Interviewer: What is the target, and where does the binder sit?

Designer: It is disulfide bond formation protein D from Bacillus subtilis. A 63-residue minibinder lies across a helix and the surrounding loops, beside the target's cysteine pair. All structures and binding outcomes here are computed predictions, not experimental measurements.

Interviewer: The target sequence is: NDAVSGQPSIKGQPVLGKDDAPVTVVEFGDYKCPSCKVFNSDIFPKIQKDFIDKGDVKFSFVNVMFHGKGSRLAALASEEVWKEDPDSFWDFHEKLFEKQPDTEQEWVTPGLLGDLAKSTTKIKPETLKENLDKETFASQVEKDSDLNQKMNIQATPTIYVNDKVIKNFADYDEIKETIEKELKGK

The starting binder, our first template, is: SDEERRAYYAEFLNYARNSGSDDKELLDLQAVSEEELLAMSEEEYSEFYKKMVRVIKRELRRR

The two are predicted to dock like this:
């Protein structure tokens, strides 16, 4: 039930921040997960302001698909955006979490994802929707699933600071102190 | 579906167990059995889901 200690590989994964940032933070997350939405709205901006913008931290996101077809559709769309328009990925990412409603009803559709791509990326909605239908980016989603299994990810969000797993994702003091400790050891 | 209810509740339980919080609503929500969860009407579950989200937001903002 606990994620494995050890630094997850970010090869081929979305990254925000300087390539040479000394500390890497990885979120294993699911766009349909309410806790992931709260992390994105309330915690991530603090990490960005305090560390990413200063060049201390690079941040990466790895897809987890715990919530059925909608989680998979969101993951496929995010992989396409990262591949085809990486400069737009983090805007698309944040806006997709913002679209998550406070209800349990299914909300992730090809139409919603196409509209979001139109407003946040250079990708045409019809291209995105065609690729969703054909599952063009399934291999990238499978690589995320393989990493989830390797790290024994059993809950989202799971946050790594380098090789260390954050116990309480909602505790920014824990995250900040862990990052600061890792920075001192560099 | 029953599977979706289990998945969302499992995520909540993982948060609750790791939080260490003594918030009364959080404790009440985590006391719900799987049988009770799956027996909820759609309206009852919709309200339960909203409570889970509200508690997560409240607990995060307390910190």
């Amino acid at each position: 039930n606990d994620a494995v200690s050890g630094q997850p590989s970010i090869k081929g994964q979305p990254v925000l921040g300087k390539d040479d940032a000394p500390v890497t933070v990885v979120e294993f997350g699911d766009y349909k997960c309410p806790s992931c939405k709260v992390f994105n709205s309330d915690i991530f901006p603090k990490i960005q302001k305090d560390f990413i913008d200063k060049g201390d931290v690079k941040f990466s996101f790895v897809n987890v698909m715990f919530h059925g077809k909608g989680s998979r559709l969101a993951a496929l769309a995010s992989e396409e955006v990262w591949k085809e328009d990486p400069d737009s990925f983090w805007d698309f990412h944040e806006k997709l979490f913002e679209k998550q409603p406070d209800t349990e009803q299914e909300w992730v559709t090809p139409g919603l994802l196409g509209d979001l791509a139109k407003s946040t990326t250079k990708i045409k909605p019809e291209t995105l929707k065609e690729n969703l239908d054909k599952e063009t980016f399934a291999s990238q989603v499978e690589k995320d699933s393989d990493l989830n299994q390797k790290m024994n990810i059993q809950a989202t969000p799971t946050i790594y600071v380098n090789d260390k797993v954050i116990k309480n994702f909602a505790d920014y003091d824990e995250i900040k102190e862990t990052i600061e400790k890792e920075l001192k050891g560099k | 579906s029953d599977e979706e209810r289990r998945a969302y509740y499992a995520e909540f339980l993982n948060y609750a167990r790791n939080s260490g919080s003594d918030d009364k609503e959080l404790l009440d929500l985590q006391a719900v059995s799987e049988e009770e969860l799956l027996a909820m009407s759609e309206e009852e579950y919709s309200e339960f889901y909203k409570k889970m989200v509200r508690v997560i937001k409240r607990e995060l903002r307390r910190r």

How do they meet?

Designer: Binder helix 1 runs past the target's Cys33, Pro34, His67 and Ala155. Helix 4 covers the target helix bearing Val38 and Asp42, plus the acidic loop from Asp102 to Glu104.

Interviewer: Does swapping binder Tyr8 to Asn make binding tighter or looser?

Designer: Neither; it is predicted to bind about as well. The tyrosine, on helix 1, rests against target Pro34 and His67, while asparagine hydrogen bonds to His67. That polar contact may offset the lost ring. The template keeps Tyr8.

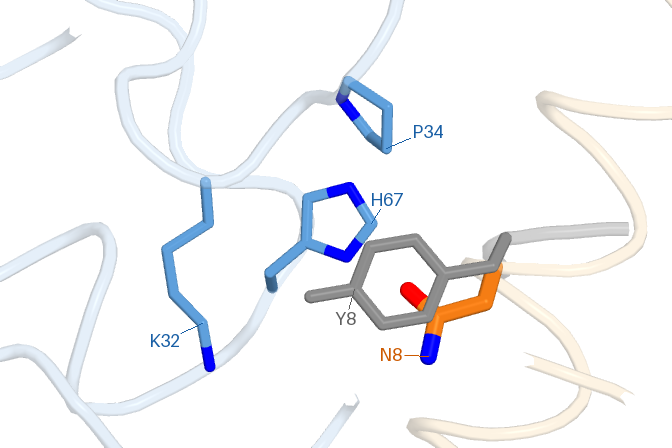
Binder Tyr8 to Asn, with the old side chain gray, the new one orange, and target Lys32, Pro34 and His67 blue. Each close-up shows one of several predicted models, with close polar atoms joined by dashes; only those that persist from model to model count as bonds in the text.

Interviewer: Does the Lys57 to Arg variant, on helix 4, bind less well than the template?

Designer: No, just as well in the prediction. Both side chains form a salt bridge with target Asp102, which may be what matters here. Arginine gives up contact with target Val38 and sits near the like charge of Lys37. Lys57 stays.

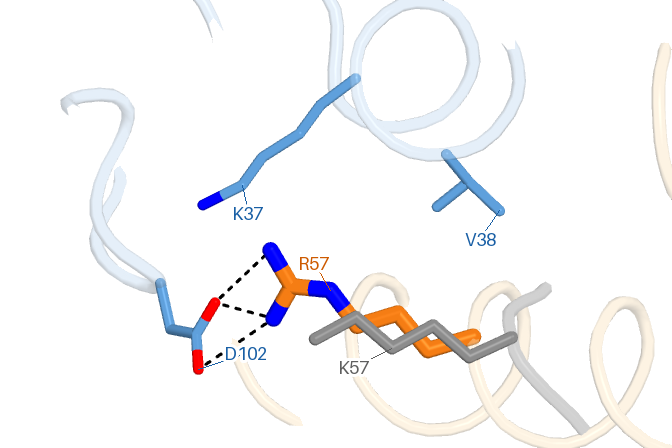
Binder Lys57 to Arg, with target Lys37, Val38 and Asp102.

Interviewer: Suppose I order Arg61 to Tyr. Is binding better or worse?

Designer: Neither, it is expected to be about the same. Near the end of helix 4, a salt bridge to target Asp42 becomes a ring lying against that residue. The charge pair seems dispensable, and the template is unchanged.

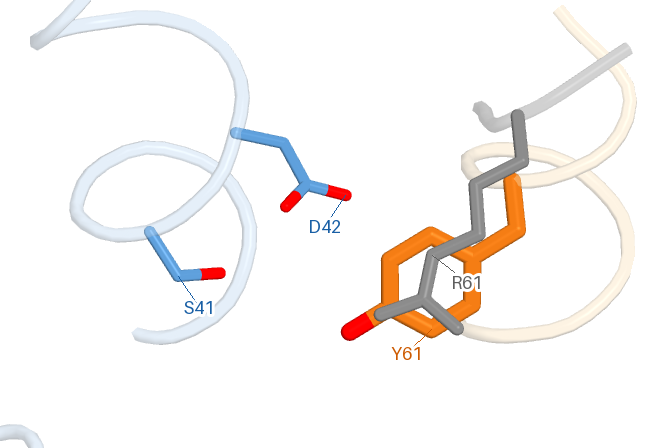
Binder Arg61 to Tyr, beside target Ser41 and Asp42.

Interviewer: Does Lys50 to Tyr tighten or loosen binding?

Designer: Predicted binding stays about level. This helix 4 lysine only grazes target Asp102 and Thr103, and tyrosine only grazes Asp102, so there is probably little to gain or lose. Lys50 remains.

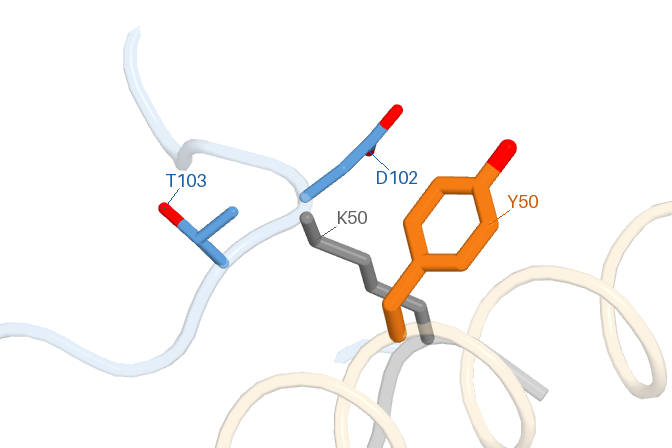
Binder Lys50 to Tyr, near target Asp102 and Thr103.

Interviewer: Does Ala7 to Ser, on helix 1, bind less well?

Designer: No, it is predicted to bind far better. Alanine hardly reaches target Phe66 and His67. Serine adds a hydroxyl that hydrogen bonds to the Phe66 backbone and to His67. A small polar group seems to fit this loop closely, outweighing the contacts that binder Asn14, Tyr15 and Ile56 lose. This variant becomes the template.

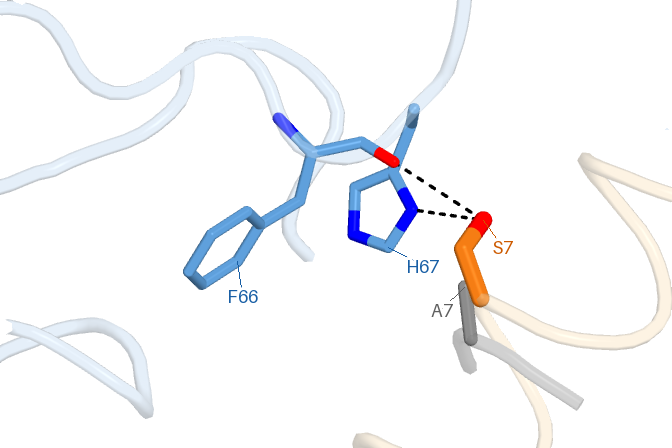
Binder Ala7 to Ser, with target Phe66 and His67.

Interviewer: On that template, is Tyr8 to His better or worse?

Designer: About the same, as modelled. Tyrosine here touches target Lys32, Pro34 and His67 and hydrogen bonds to the Lys32 backbone. Histidine keeps only the His67 contact, and binder Ser7 loses its bond to Phe66, though Asn14 gains one to the backbone of target Gln154. Position 8 again looks tolerant, and Tyr8 stays.

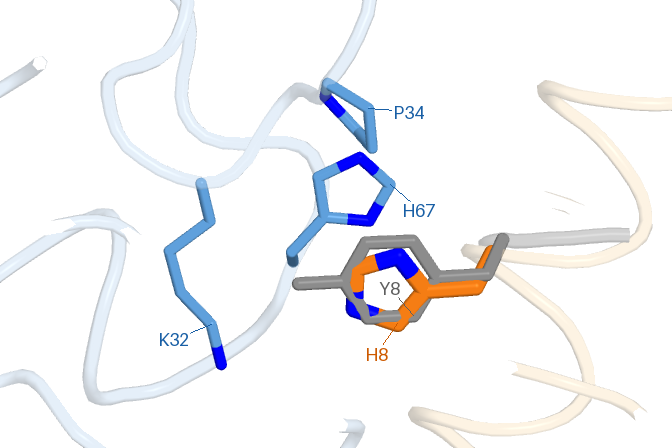
Binder Tyr8 to His, with target Lys32, Pro34 and His67.

Interviewer: Does Arg63 to Asn hold the target more tightly or more loosely?

Designer: Neither; computed binding is similar. This residue ends the binder, in a loop. Arginine forms salt bridges with target Asp171 and Asp173, whereas asparagine hydrogen bonds to the Ala170 backbone. Charge pairs at a mobile chain end may be worth little. The template keeps Arg63.

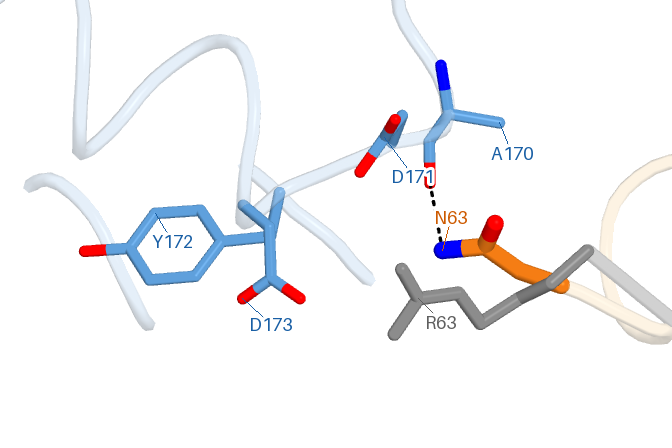
Binder Arg63 to Asn, beside target Ala170, Asp171 and Asp173.

Interviewer: Does the Glu11 to Asp variant bind less well?

Designer: No, it is predicted to do just as well. On helix 1, glutamate touches target Cys33 and hydrogen bonds to His67. The shorter aspartate leaves Cys33, keeps the His67 bond and adds bonds to target Thr156, including its backbone. Losses elsewhere, such as binder Tyr8's bond to target Lys32, may cancel that gain. The swap is not carried forward.

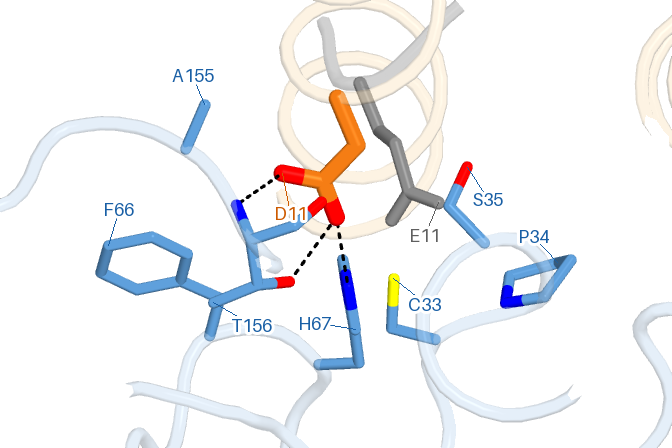
Binder Glu11 to Asp, with target Cys33, His67 and Thr156.

Interviewer: I'm considering Glu4 to Tyr. Does it bind better or worse?

Designer: Far worse; predicted binding drops sharply. Glu4, early in helix 1, forms a salt bridge with target Lys32 and leans on His67, despite the like charge of Glu106 nearby. Tyrosine instead meets target Gly68 and bonds to the Lys69 backbone. Binder Ser7 and Tyr8 also lose hydrogen bonds, but those went without penalty in Tyr8 to His, so the missing charge or added bulk is the likelier cause. Glu4 stays.

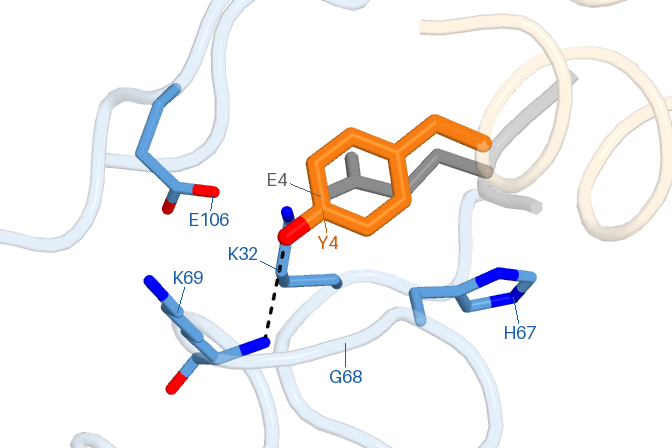
Binder Glu4 to Tyr, with target Lys32, His67, Gly68, Lys69 and Glu106.

Interviewer: Does Tyr15 to Leu bind more tightly or more loosely?

Designer: More tightly than the template, by prediction. This helix 1 tyrosine has no lasting target contact in the template, and leucine only brushes target Ser35, so the contacts don't explain the gain. Leucine is smaller and favors helices, which might help the binder settle. Leu15 joins the template.

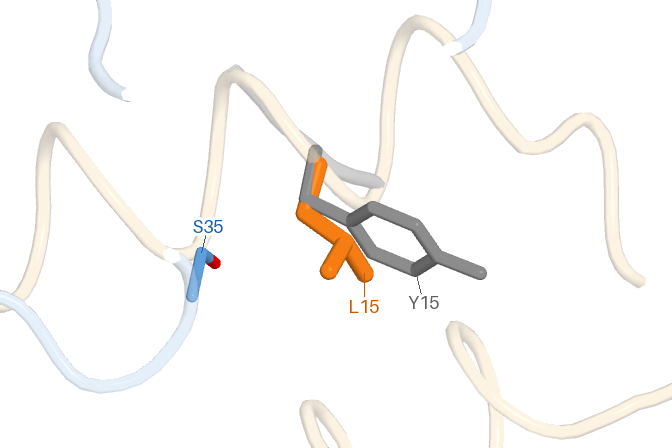
Binder Tyr15 to Leu, near target Ser35.

Interviewer: Does Leu60 to Val, on helix 4, weaken binding?

Designer: No, modelled binding holds about steady. Leucine nestles among target Ser35, Val38, Phe169 and Ala170, while the shorter valine sits against Val38 and Ile43. This largely nonpolar patch appears to accept either shape. The template is unchanged.

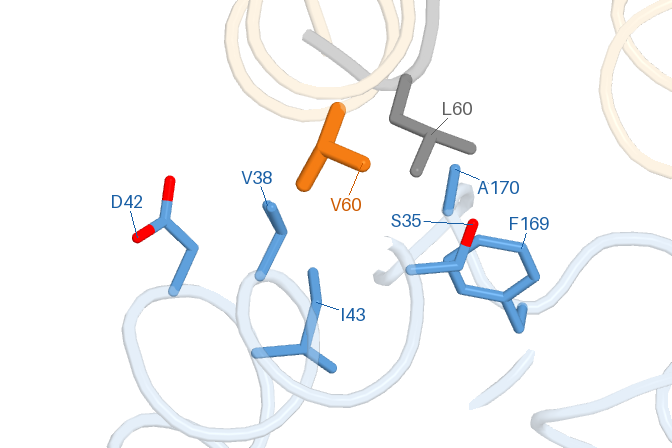
Binder Leu60 to Val, with target Ser35, Val38, Ile43, Phe169 and Ala170.

Interviewer: With Leu15 in place, is Glu11 to Asp better or worse?

Designer: Slightly better; predicted binding edges up. Glutamate here hydrogen bonds to target Ser35 and His67. Aspartate trades Ser35 for Thr156, keeps His67, and this time stays against Cys33. Further along, binder Leu15 reaches target Phe169, and binder Asn18 bonds to the backbone of target Lys167. Since the same swap was neutral alongside Tyr15, its value seems to depend on that neighbor. Asp11 is carried forward.

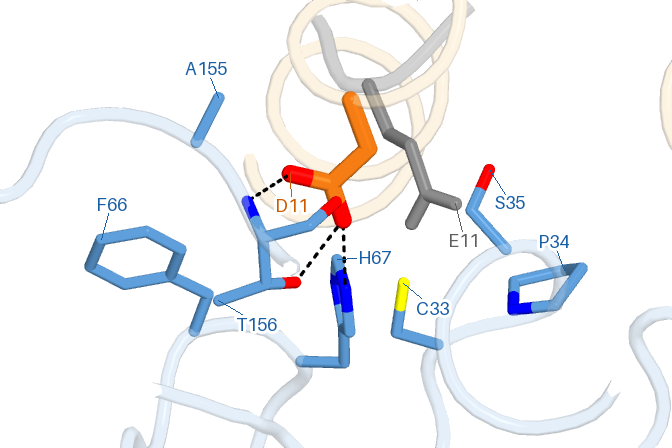
Binder Glu11 to Asp, with target Cys33, Ser35, His67 and Thr156.

Interviewer: Do Asn14 to Gln and Leu60 to Val together tighten or loosen binding?

Designer: They are predicted to tighten it slightly. On helix 1, glutamine keeps asparagine's contact with target Ala155, and its longer reach adds hydrogen bonds to target Asn1 and the Pro157 backbone. Valine retains target Val38 and Ala170, exchanging Phe39 and Phe169 for Asp42 and Ile43. Valine alone was neutral, but on an earlier template, so neither swap can take sole credit. Both enter the template.

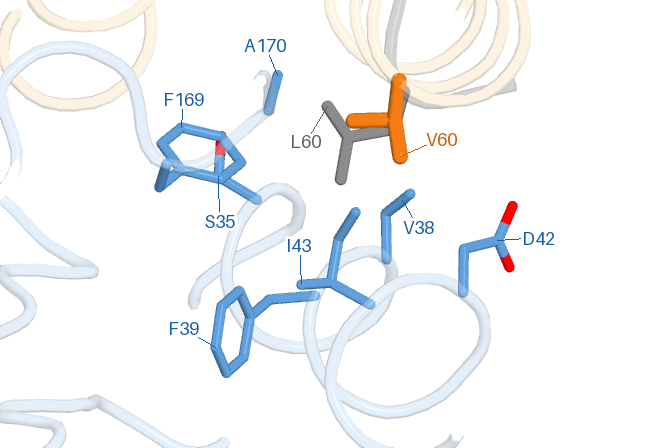
Binder Leu60 to Val, with target Val38, Phe39, Asp42, Ile43, Phe169 and Ala170.

Interviewer: Does the Tyr49 to Asn variant bind less well?

Designer: Yes, less well in the prediction. From helix 4, the tyrosine spans target Pro34 and the loop of Asp102, Thr103 and Glu104. Asparagine scarcely reaches that loop. The ring's broad surface probably matters, and a new hydrogen bond from binder Ser46 to target Glu104 doesn't make up for it. Tyr49 stays.

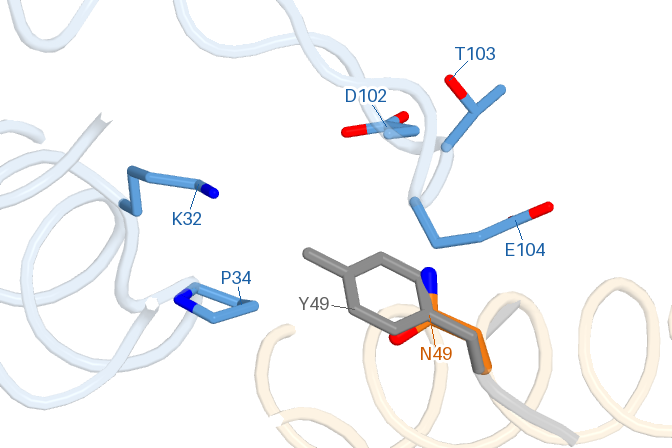
Binder Tyr49 to Asn, with target Pro34, Asp102, Thr103 and Glu104.

Interviewer: If I order Ser7 to His with Ala10 to Thr, is that better or worse?

Designer: Slightly worse; expected binding dips. Histidine still touches target Phe66 but lacks serine's hydrogen bonds to it and to His67. Position 10, also on helix 1, only skims target Gln154 and Ala155 either way. Binder Asp11 loses its bond to His67, and Glu4 its salt bridge to target Lys32. Crowding at position 7 is plausible, though the swaps aren't separated. Neither is kept.

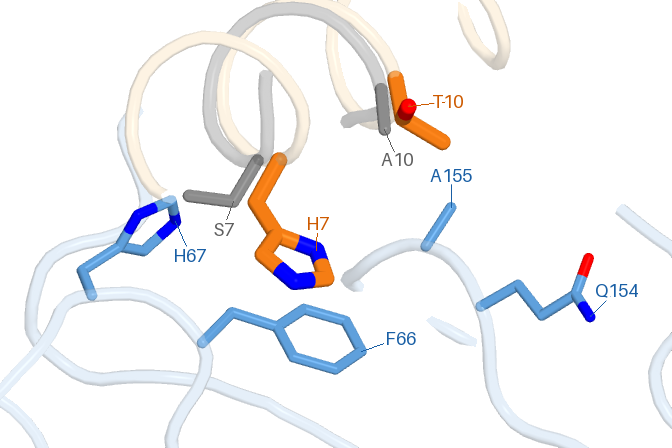
Binder Ser7 to His and Ala10 to Thr, with target Phe66, His67, Gln154 and Ala155.

Interviewer: Does pairing Arg61 to Tyr with Arg63 to Asn bind more tightly or more loosely?

Designer: Neither; it is computed to bind about as well. Position 61 loses its salt bridge to target Asp42 and finds no stable partner. Asn63 touches target Asp171, as arginine did, and also Ala170. As with the single swaps, these charges seem optional. The template stands.

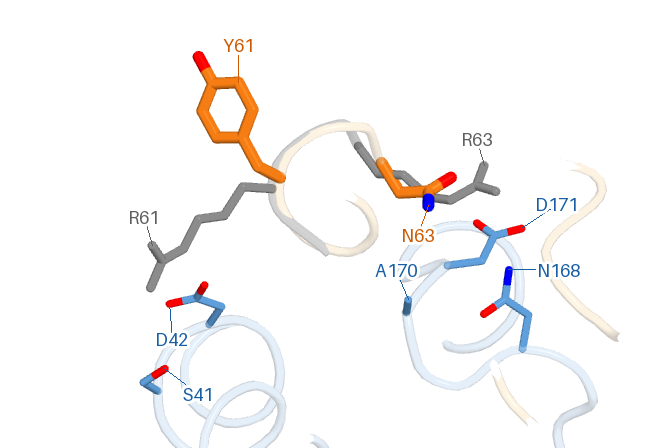
Binder Arg61 to Tyr and Arg63 to Asn, with target Asp42, Ala170 and Asp171.

Interviewer: Which design comes out best overall?

Designer: The one carrying Ala7 to Ser, Glu11 to Asp, Asn14 to Gln, Tyr15 to Leu and Leu60 to Val. It is predicted to bind far better than the start, with a confidently modelled interface.

Its sequence is: SDEERRSYYADFLQLARNSGSDDKELLDLQAVSEEELLAMSEEEYSEFYKKMVRVIKREVRRR

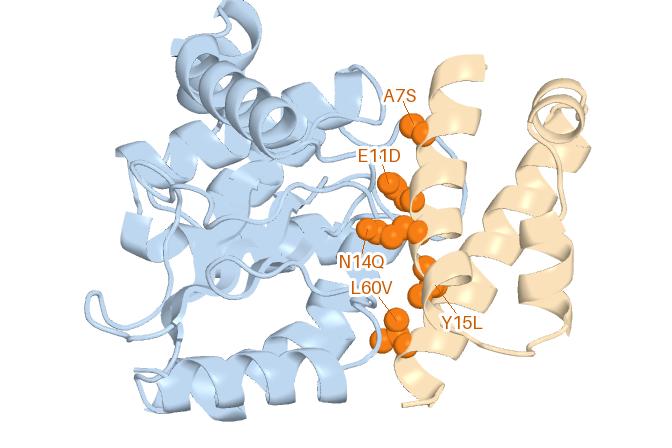
The whole final complex, with the target pale blue, the binder pale orange, and side chains that differ from the start as orange spheres.

Interviewer: So what does this target want from a binder?

Designer: On helix 1, the predictions favor polar side chains of the right length. The clearest case is a small hydroxyl at position 7, bonding to target Phe66 and His67. They also favor glutamate at 4, facing target Lys32, and leucine over tyrosine at 15. With that leucine present, aspartate at 11 has a slight edge and links target His67 and Thr156. Glutamine at 14 reaches the target's Pro157 backbone, though its support comes only from a paired swap.

On helix 4, they favor a broad ring at 49, across target Pro34 and the acidic loop, and accept leucine or valine at 60, against target Val38. Lysine or arginine at 57 can pair with target Asp102. Binder positions 8, 50, 61 and 63 tolerate the swaps tried. The predictions argue against replacing the acid at 4 with a bulky ring, shrinking Tyr49 to a small polar residue and, more mildly, combining histidine at 7 with threonine at 10.